Researcher: The target is necrosis-inducing secreted protein 1 from Colletotrichum higginsianum: RIYGIAFPETVKAGDEVEAVITTENYIQAVQDIAIAFGIATEASAYPETLGNALGSFYLGPEESNTLENITETVTIPAGLAPGQYVVAAGLYSLYGASSSPTLSHYNVTVTVGNVTSETYVGSQR

The starting binder is a nanobody: QLQLVESGGGLVQAGGSMRLSCAASRNIRLNTMGWHRQAPGKQRELVAKIVFDLIDYADSVKGRFTISRDNTKNTVYLQMNSLKVEDTAVYYCAARPSSERPAYWGQGTQVTVSS

Here is the predicted structure of the unmutated complex.
């Protein structure tokens, strides 16, 4: 199952970056339907919202219950001022034999700066 | 389209070490890469995975196995130390590019740990 997201510790405004969707082994079957990413300042990172949209991605059966992590390409908005931001994700999944609809929310703090790093930071498990 | 070739398997005594290699036919920098294994009569299980600097291991191999990669050689490695008889399996390299693409698998390499 999906348990979080990871992003470069530092990102440059305007860069294409790889968002990492982190996975783990799980005893129940899960159907991951879709995930959406957003970015907001720390001051505007409200619960149940994603901020400015970075992208939305269908997952489906072939991207469900994977053991390897999943990557999705997003573009960091070109006009972001340098500073700390919250990248948030909303995940829609169907859990178990009953296909129980489940929403999950993940976030990670990144720095917008002069370069996109190869070092990643992950959301809390 | 993406081909993966494992090498380095064979026979080793318990407590020994072995290094597996997985050569990819093209650049793998942005791919999620993993090592899986399947012992006789068991389901295939993840052993280790790597994407960028994010690395994870199965609990059964933590502290004994190390996954690494060399992007200039398009190669992923699995260093296996303190090998146990229960590590006997066929080991497979897997790669998953961007979403909606199927995972690619190598042919597997046999590792046999004798007591």
């Amino acid at each position: 199952r999906i348990y979080g997201i990871a992003f470069p510790e530092t990102v440059k405004a305007g860069d294409e970056v790889e968002a990492v969707i982190t996975t783990e082994n799980y005893i129940q079957a899960v159907q991951d339907i879709a995930i959406a990413f957003g970015i907001a300042t720390e001051a505007s990172a409200y619960p149940e919202t994603l901020g400015n949209a970075l992208g939305s991605f269908y997952l489906g059966p072939e991207e469900s219950n994977t053991l390897e992590n999943i990557t999705e390409t997003v573009t960091i908005p070109a006009g972001l001022a340098p500073g700390q931001y919250v990248v948030a994700a909303g995940l829609y999944s169907l859990y178990g034999a009953s296909s129980s609809p489940t929403l999950s929310h993940y976030n990670v703090t990144v720095t917008v700066g002069n370069v996109t790093s190869e070092t990643y930071v992950g959301s809390q498990r | 389209q993406l081909q993966l070739v494992e090498s380095g398997g064979g026979l080793v005594q318990a407590g020994g070490s072995m290094r597996l290699s997985c050569a990819a036919s093209r650049n793998i920098r942005l791919n999620t890469m993993g090592w899986h294994r399947q012992a006789p009569g068991k389901q295939r299980e993840l052993v280790a995975k790597i994407v960028f600097d994010l690395i994870d291991y199965a609990d059964s191999v933590k502290g004994r196995f190390t996954i690494s990669r060399d992007n200039t050689k398009n190669t992923v490695y699995l260093q296996m130390n303190s090998l146990k008889v229960e590590d006997t399996a066929v080991y497979y390299c897997a790669a998953r590019p961007s979403s909606e693409r199927p995972a690619y698998w190598g042919q597997g390499t046999q590792v046999t740990v004798s007591s």

How does it sit?

Modeller: All structures and binding changes here are computed predictions, unconfirmed by measurement. Numbering is sequential along each chain, not by an antibody scheme.

In the binder's CDR2, K49 hydrogen-bonds to target T23, L67 and N69, while V51, F52, D53 and L54 cover a patch around target V20 and Y120. In CDR1, R29 pairs with target E118, and T32 bonds to the backbone of target N69. In CDR3, R96 pairs with target E63, and S99 bonds backbone to backbone with target T71. Framework H36 and L46 rest against target L67.

This is the initial template, the running best from which each candidate is made and against which it is judged.

Researcher: What does D to N at position 53 of the binder do?

Modeller: Predicted affinity decreases sharply. Binder D53 lies against target T119 and Y120 and bonds to the latter's backbone. Asparagine keeps the shape without the charge, but the candidate has no reliable pose, so contacts cannot explain the drop.

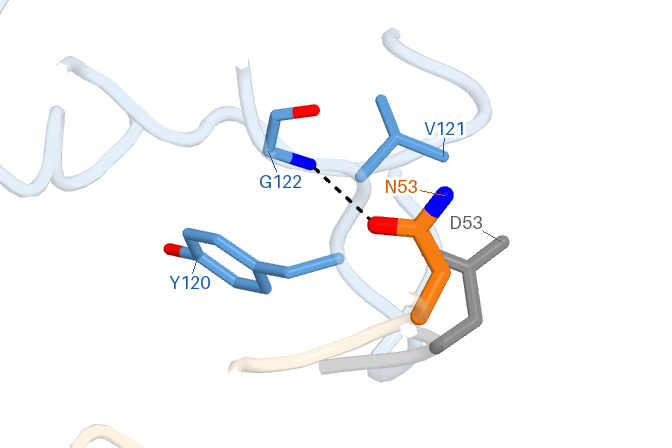
D to N at position 53, with the old binder laid onto the new pose: old side chain gray, new orange, and target Y120, V121 and G122 blue. Here and below, any dashes link polar atoms that lie close in one sampled model; the text follows the consensus of the predictions, so the two can differ.

Researcher: And D to N at position 53 with S to G at position 99?

Modeller: Computed binding goes far down. Glycine removes the hydroxyl that bonds to target E72, but the placement is too uncertain to show what either substitution does.

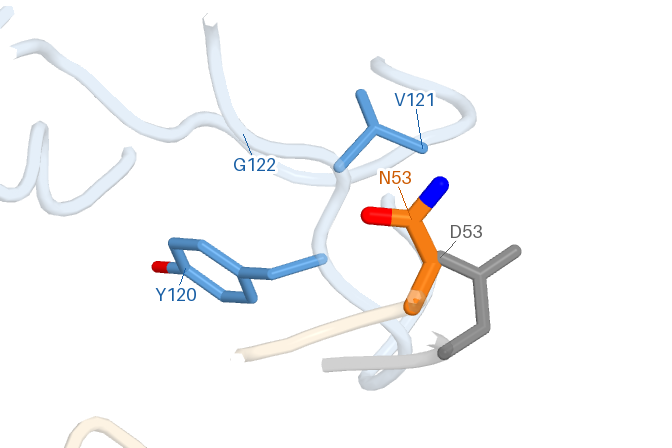
D to N at position 53 near target Y120, V121 and G122, with the old binder overlaid on the new pose.

Researcher: What about G to K at position 34?

Modeller: It is expected to hurt badly. Binder G34 only grazes target E68, and with lysine no trustworthy pose emerges. Despite the nearby opposite charge, there may be no room for a long side chain.

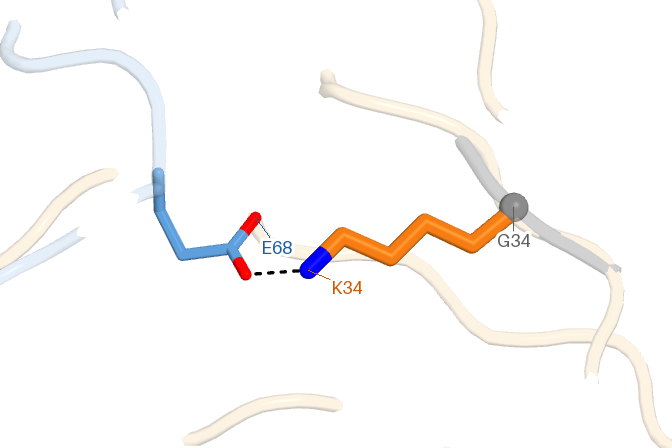
G to K at position 34 near target E68, with the old binder overlaid on the new pose.

Researcher: How does S to G at position 99 fare alone?

Modeller: Predicted affinity increases, and this becomes the template. The bond to target E72 goes, but the backbone bond with target T71 stays. Binder S98 gains a hydrogen bond to target E18, and binder R96 to target T66. Glycine's flexibility may let CDR3 settle better along the strand.

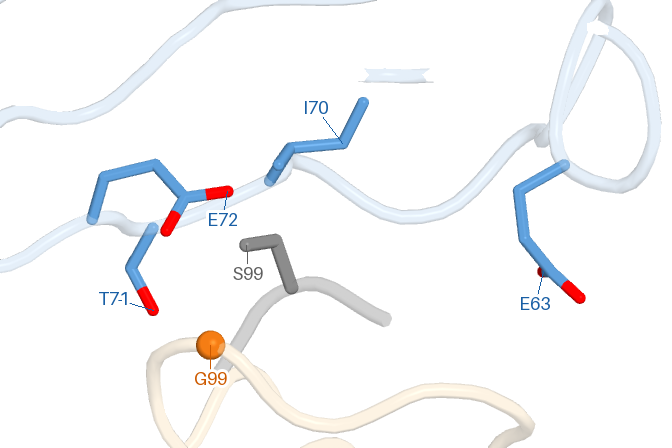
S to G at position 99, with target E63, I70, T71 and E72.

Researcher: What of T to S at position 32 with D to N at position 53?

Modeller: Computed binding goes down, so the template stays. Binder S32 keeps its bond to the backbone of target N69 but loses threonine's packing against target E68 and N69. Binder N53 keeps aspartate's contacts and adds packing on target Y120. These contacts do not settle which substitution is responsible.

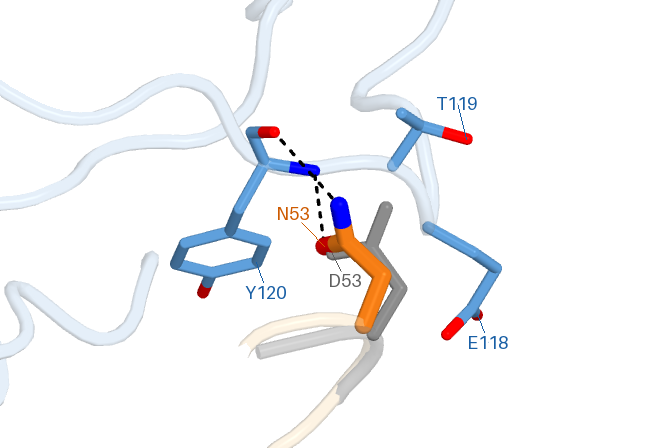
D to N at position 53, with target E118, T119 and Y120.

Researcher: And R to K at position 96?

Modeller: Predicted affinity is about unchanged, and arginine stays. Lysine preserves the salt bridge with target E63 while losing the hydrogen bond to target T66, suggesting that the positive charge matters more than that bond.

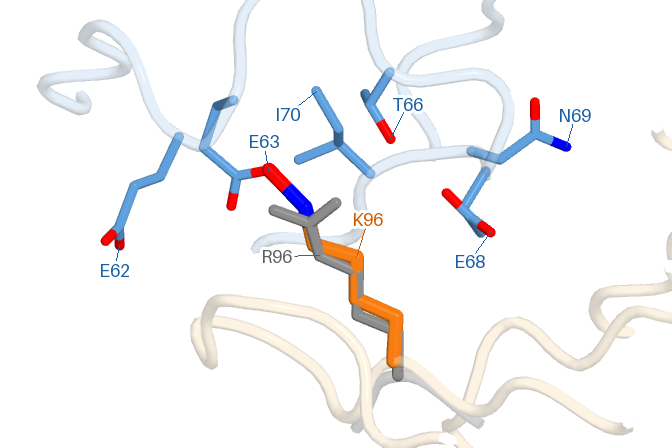
R to K at position 96, with target E63, T66 and E68.

Researcher: What happens with S to N at position 98?

Modeller: That is expected to hurt, and it is set aside. Like serine, asparagine bonds to target E18, T71 and T73, and it adds a bond to the backbone of target T71. The contacts do not explain the decline.

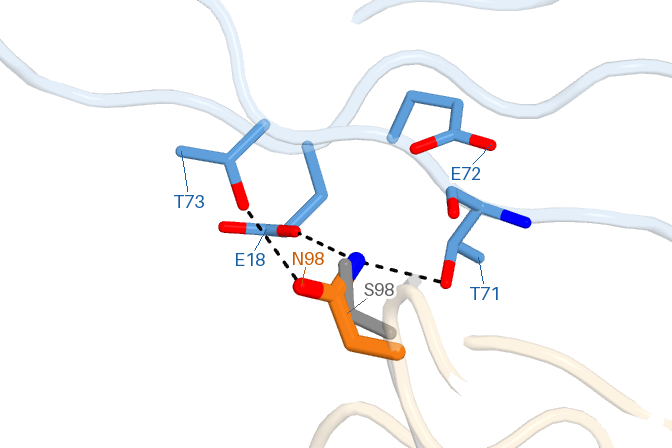
S to N at position 98, with target E18, T71, E72 and T73.

Researcher: How about L to S at position 30 with D to N at position 53?

Modeller: Computed binding goes up slightly, and both substitutions enter the template. Binder L30 only brushes target E18 and T71, whereas S30 sits against that glutamate. Binder N53 holds the bond to the backbone of target Y120 and adds packing there. Only S30 separates this candidate from the earlier one combining N53 and G99, so serine appears to help in this background, perhaps because a small polar group suits an acidic neighbour better than leucine does.

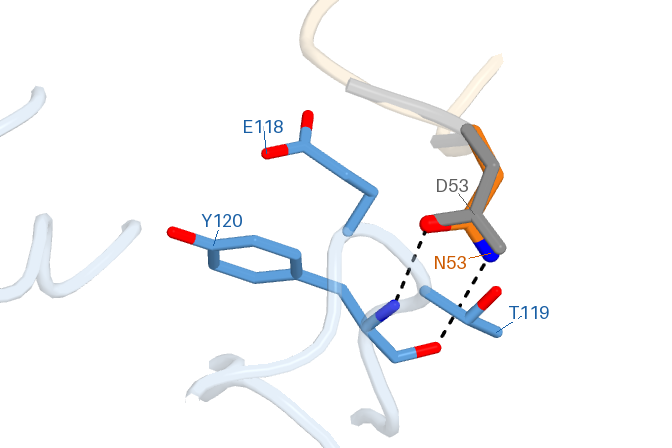
D to N at position 53, beside target E118, T119 and Y120.

Researcher: What does L to F at position 54 give?

Modeller: Predicted affinity decreases, so leucine stays. It packs against target V20 and Y120. Phenylalanine keeps target Y120 and reaches target A6, V121 and G122, but leaves V20. A wider reach may not repay losing that hydrophobic fit.

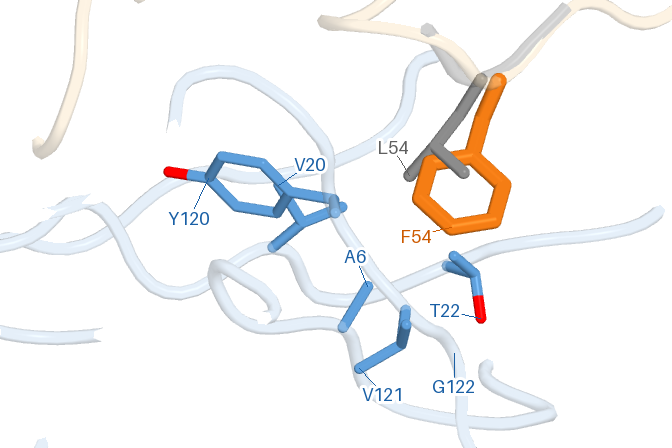
L to F at position 54, with target A6, V20, Y120, V121 and G122.

Researcher: And T to Q at position 32?

Modeller: Computed binding holds about level, leaving the template as it is. Glutamine keeps the bond to the backbone of target N69, adds one to its side chain, and trades packing on target I70 for E68. The cost of ordering a longer side chain may offset the gain.

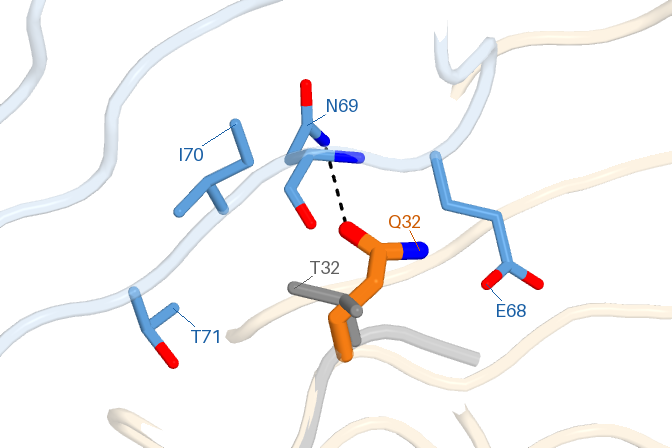
T to Q at position 32, with target E68, N69, I70 and T71.

Researcher: What about V to I at position 51 with N to G at position 53?

Modeller: The pair is expected to hurt, and neither is kept. Isoleucine retains valine's contacts with target V20 and N69 and adds target T71. Glycine gives up asparagine's hold on target T119 and Y120, and binder L54 also loses that tyrosine. Loosening this patch is a plausible cause, though neither substitution is isolated.

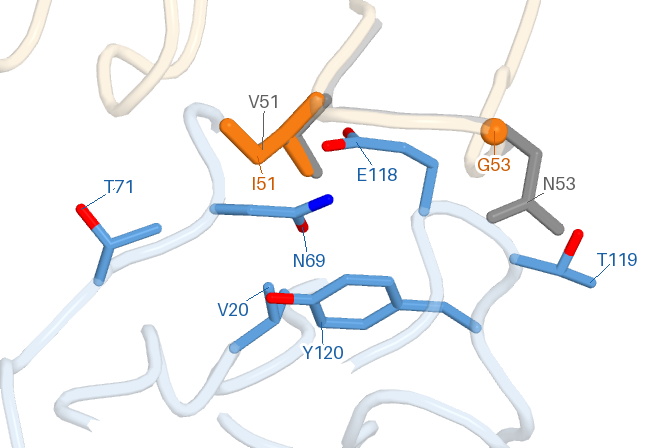
V to I at position 51 and N to G at position 53, with target V20, N69, T71, T119 and Y120.

Researcher: And K to W at position 49 with N to L at position 53?

Modeller: Predicted affinity decreases steeply, with no dependable pose. The template's K49 bonds to target T23, L67 and N69, and its N53 to the backbone of target Y120. Bulky hydrophobic replacements probably cannot reproduce this polar network, but their effects cannot be separated.

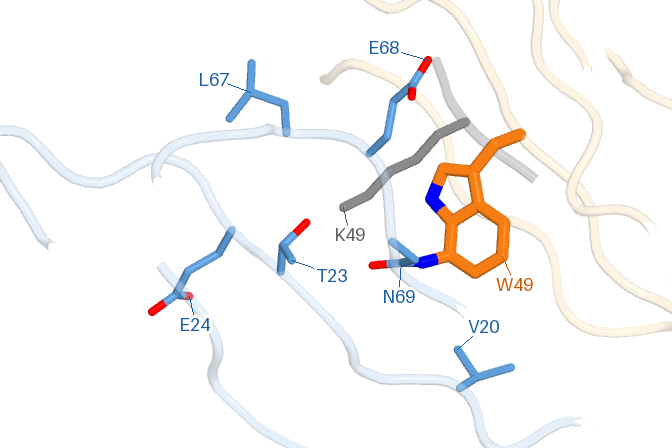
K to W at position 49, with target T23, L67, E68 and N69.

Researcher: How do L to Y at position 54 and S to T at position 98 fare together?

Modeller: Computed binding goes down, and the template stands. Tyrosine bonds to the backbone of target G122 but, like phenylalanine, loses target V20. Threonine packs more broadly than serine yet drops the hydrogen bonds to target E18 and T73. Either change could contribute.

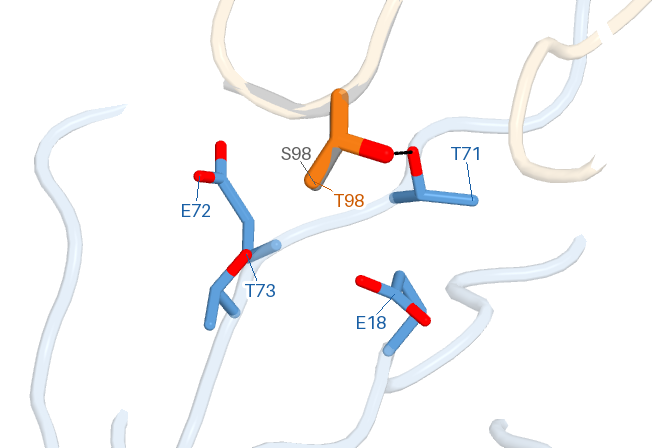
S to T at position 98, with target E18, T71, E72 and T73.

Researcher: What does T to E at position 32 do?

Modeller: Predicted affinity barely moves, so threonine stays. Like glutamine, glutamate keeps the backbone bond to target N69 and adds a side-chain bond. Binder R96 switches its salt bridge from target E63 to E68. The position seems to tolerate a long polar side chain, even a charged one.

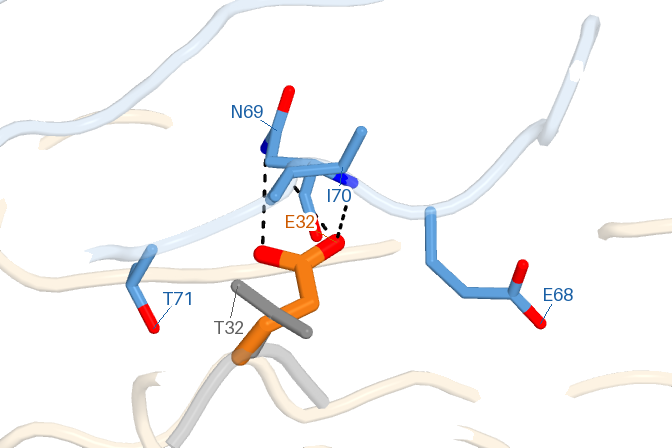
T to E at position 32, with target E68, N69, I70 and T71.

Researcher: And D to I at position 56 with R to N at position 96?

Modeller: Together they are expected to hurt, and both are dropped. Either side chain at binder position 56 hardly reaches target Y3. Binder N96 rests against target E68 but lacks arginine's salt bridge with target E63, and binder R101 loses its own with target E72. Lost charge pairing may be the cause, though neither substitution appears alone.

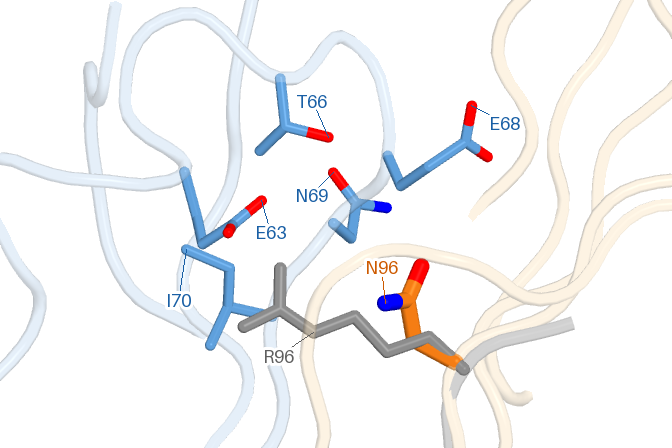
R to N at position 96, with target E63, T66 and E68.

Researcher: What about K to H at position 49?

Modeller: Computed binding goes down slightly, and lysine stays. Histidine leans on target E68 but loses the hydrogen bonds to target T23, L67 and N69, probably for lack of reach. New packing by binder T32 and L46 against target E68 may soften the loss.

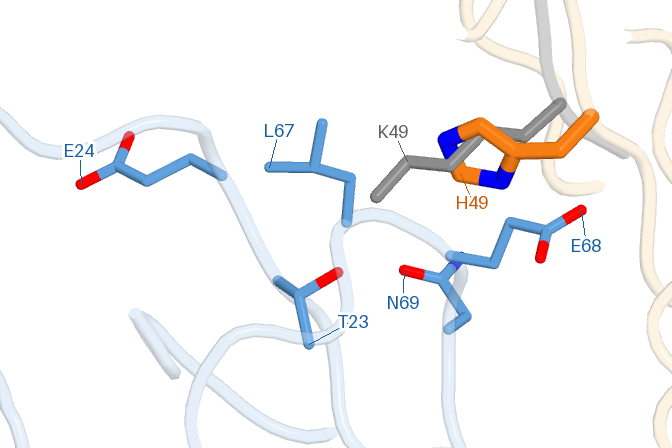
K to H at position 49, with target T23, L67, E68 and N69.

Researcher: And P to L at position 102?

Modeller: It is expected to make little difference, and proline stays. Both residues merely skim target E63, so this position probably contributes little directly.

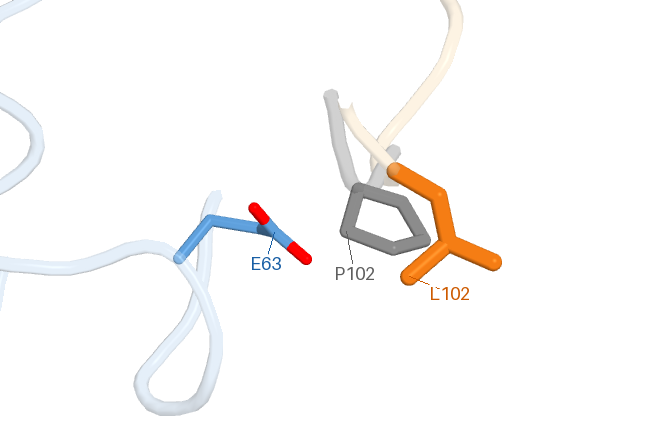
P to L at position 102, with target E63.

Researcher: What does T to S at position 32 do alone?

Modeller: Predicted affinity increases, and the candidate becomes the template. Serine keeps the backbone bond and packing with target N69, shedding a methyl group and the contact with target I70. No new contact explains the gain, though an unbranched side chain may fit more easily. The earlier candidate pairing S32 with N53 still had L30 and faced a template with D53, so it was a different comparison.

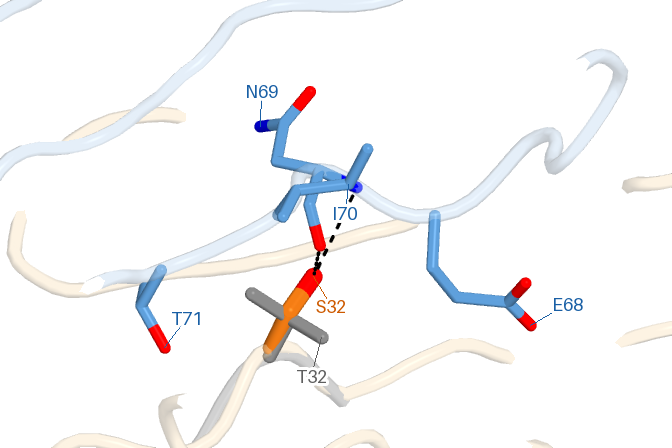
T to S at position 32, with target E68, N69, I70 and T71.

Researcher: And R to Y at position 101?

Modeller: Computed binding stays about the same, and arginine is retained. Tyrosine loses the salt bridge with target E72 and keeps the packing on target E63. It also lies against target E62 and bonds to its backbone, which may balance the loss.

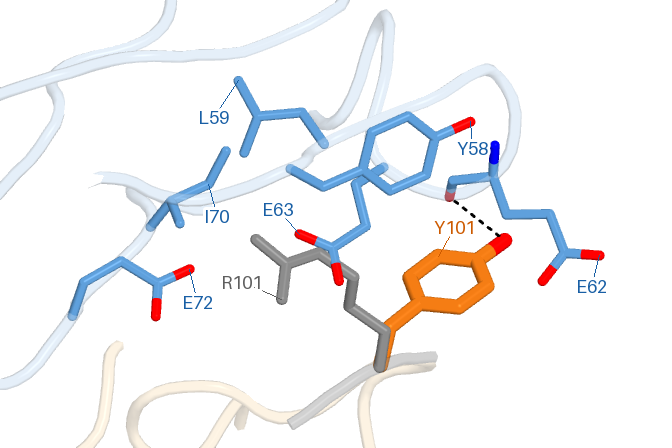
R to Y at position 101, with target E62, E63 and E72.

Researcher: Which design is best overall?

Modeller: The one carrying L to S at position 30, T to S at position 32, D to N at position 53 and S to G at position 99: QLQLVESGGGLVQAGGSMRLSCAASRNIRSNSMGWHRQAPGKQRELVAKIVFNLIDYADSVKGRFTISRDNTKNTVYLQMNSLKVEDTAVYYCAARPSGERPAYWGQGTQVTVSS

Its predicted affinity is far above the start's, and its interface is modelled with confidence.

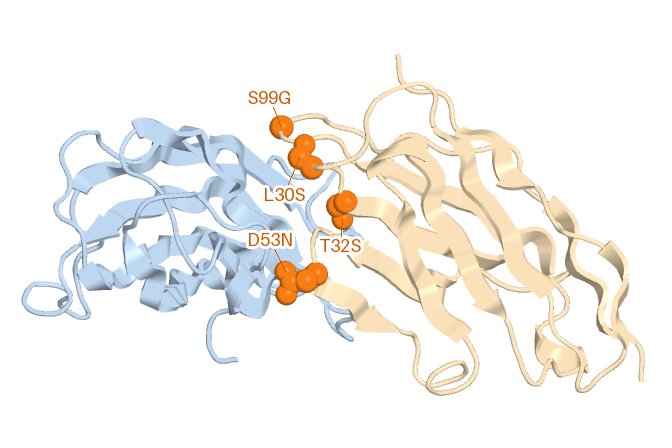
The whole final complex, target pale blue and binder pale orange, with side chains that differ from the start as orange spheres.

Researcher: What does this target want from a binder?

Modeller: The predictions favor small residues facing target E18 and the stretch from N69 to T73: serines at binder positions 30, 32 and 98, and glycine at 99, whose backbone pairs with target T71. Longer polar side chains bring no gain over threonine at 32, and asparagine at 98 is expected to hurt.

They also favor lysine at binder position 49 to reach target T23, L67 and N69, and a positive charge at 96 for target E63. Binder R29 and R101 pair with target E118 and E72, though tyrosine serves about as well at 101.

Around target V20 and Y120, the preferred design uses the binder's hydrophobic V51, F52 and L54, with a polar residue at 53 bonding to the target backbone. Asparagine there depends on context and comes out ahead only alongside binder S30.

The predictions argue against aromatic rings at binder position 54, lysine at 34, and combinations that strip the polar contacts from 49, 53 or 96. Added contacts alone are a poor guide to computed binding.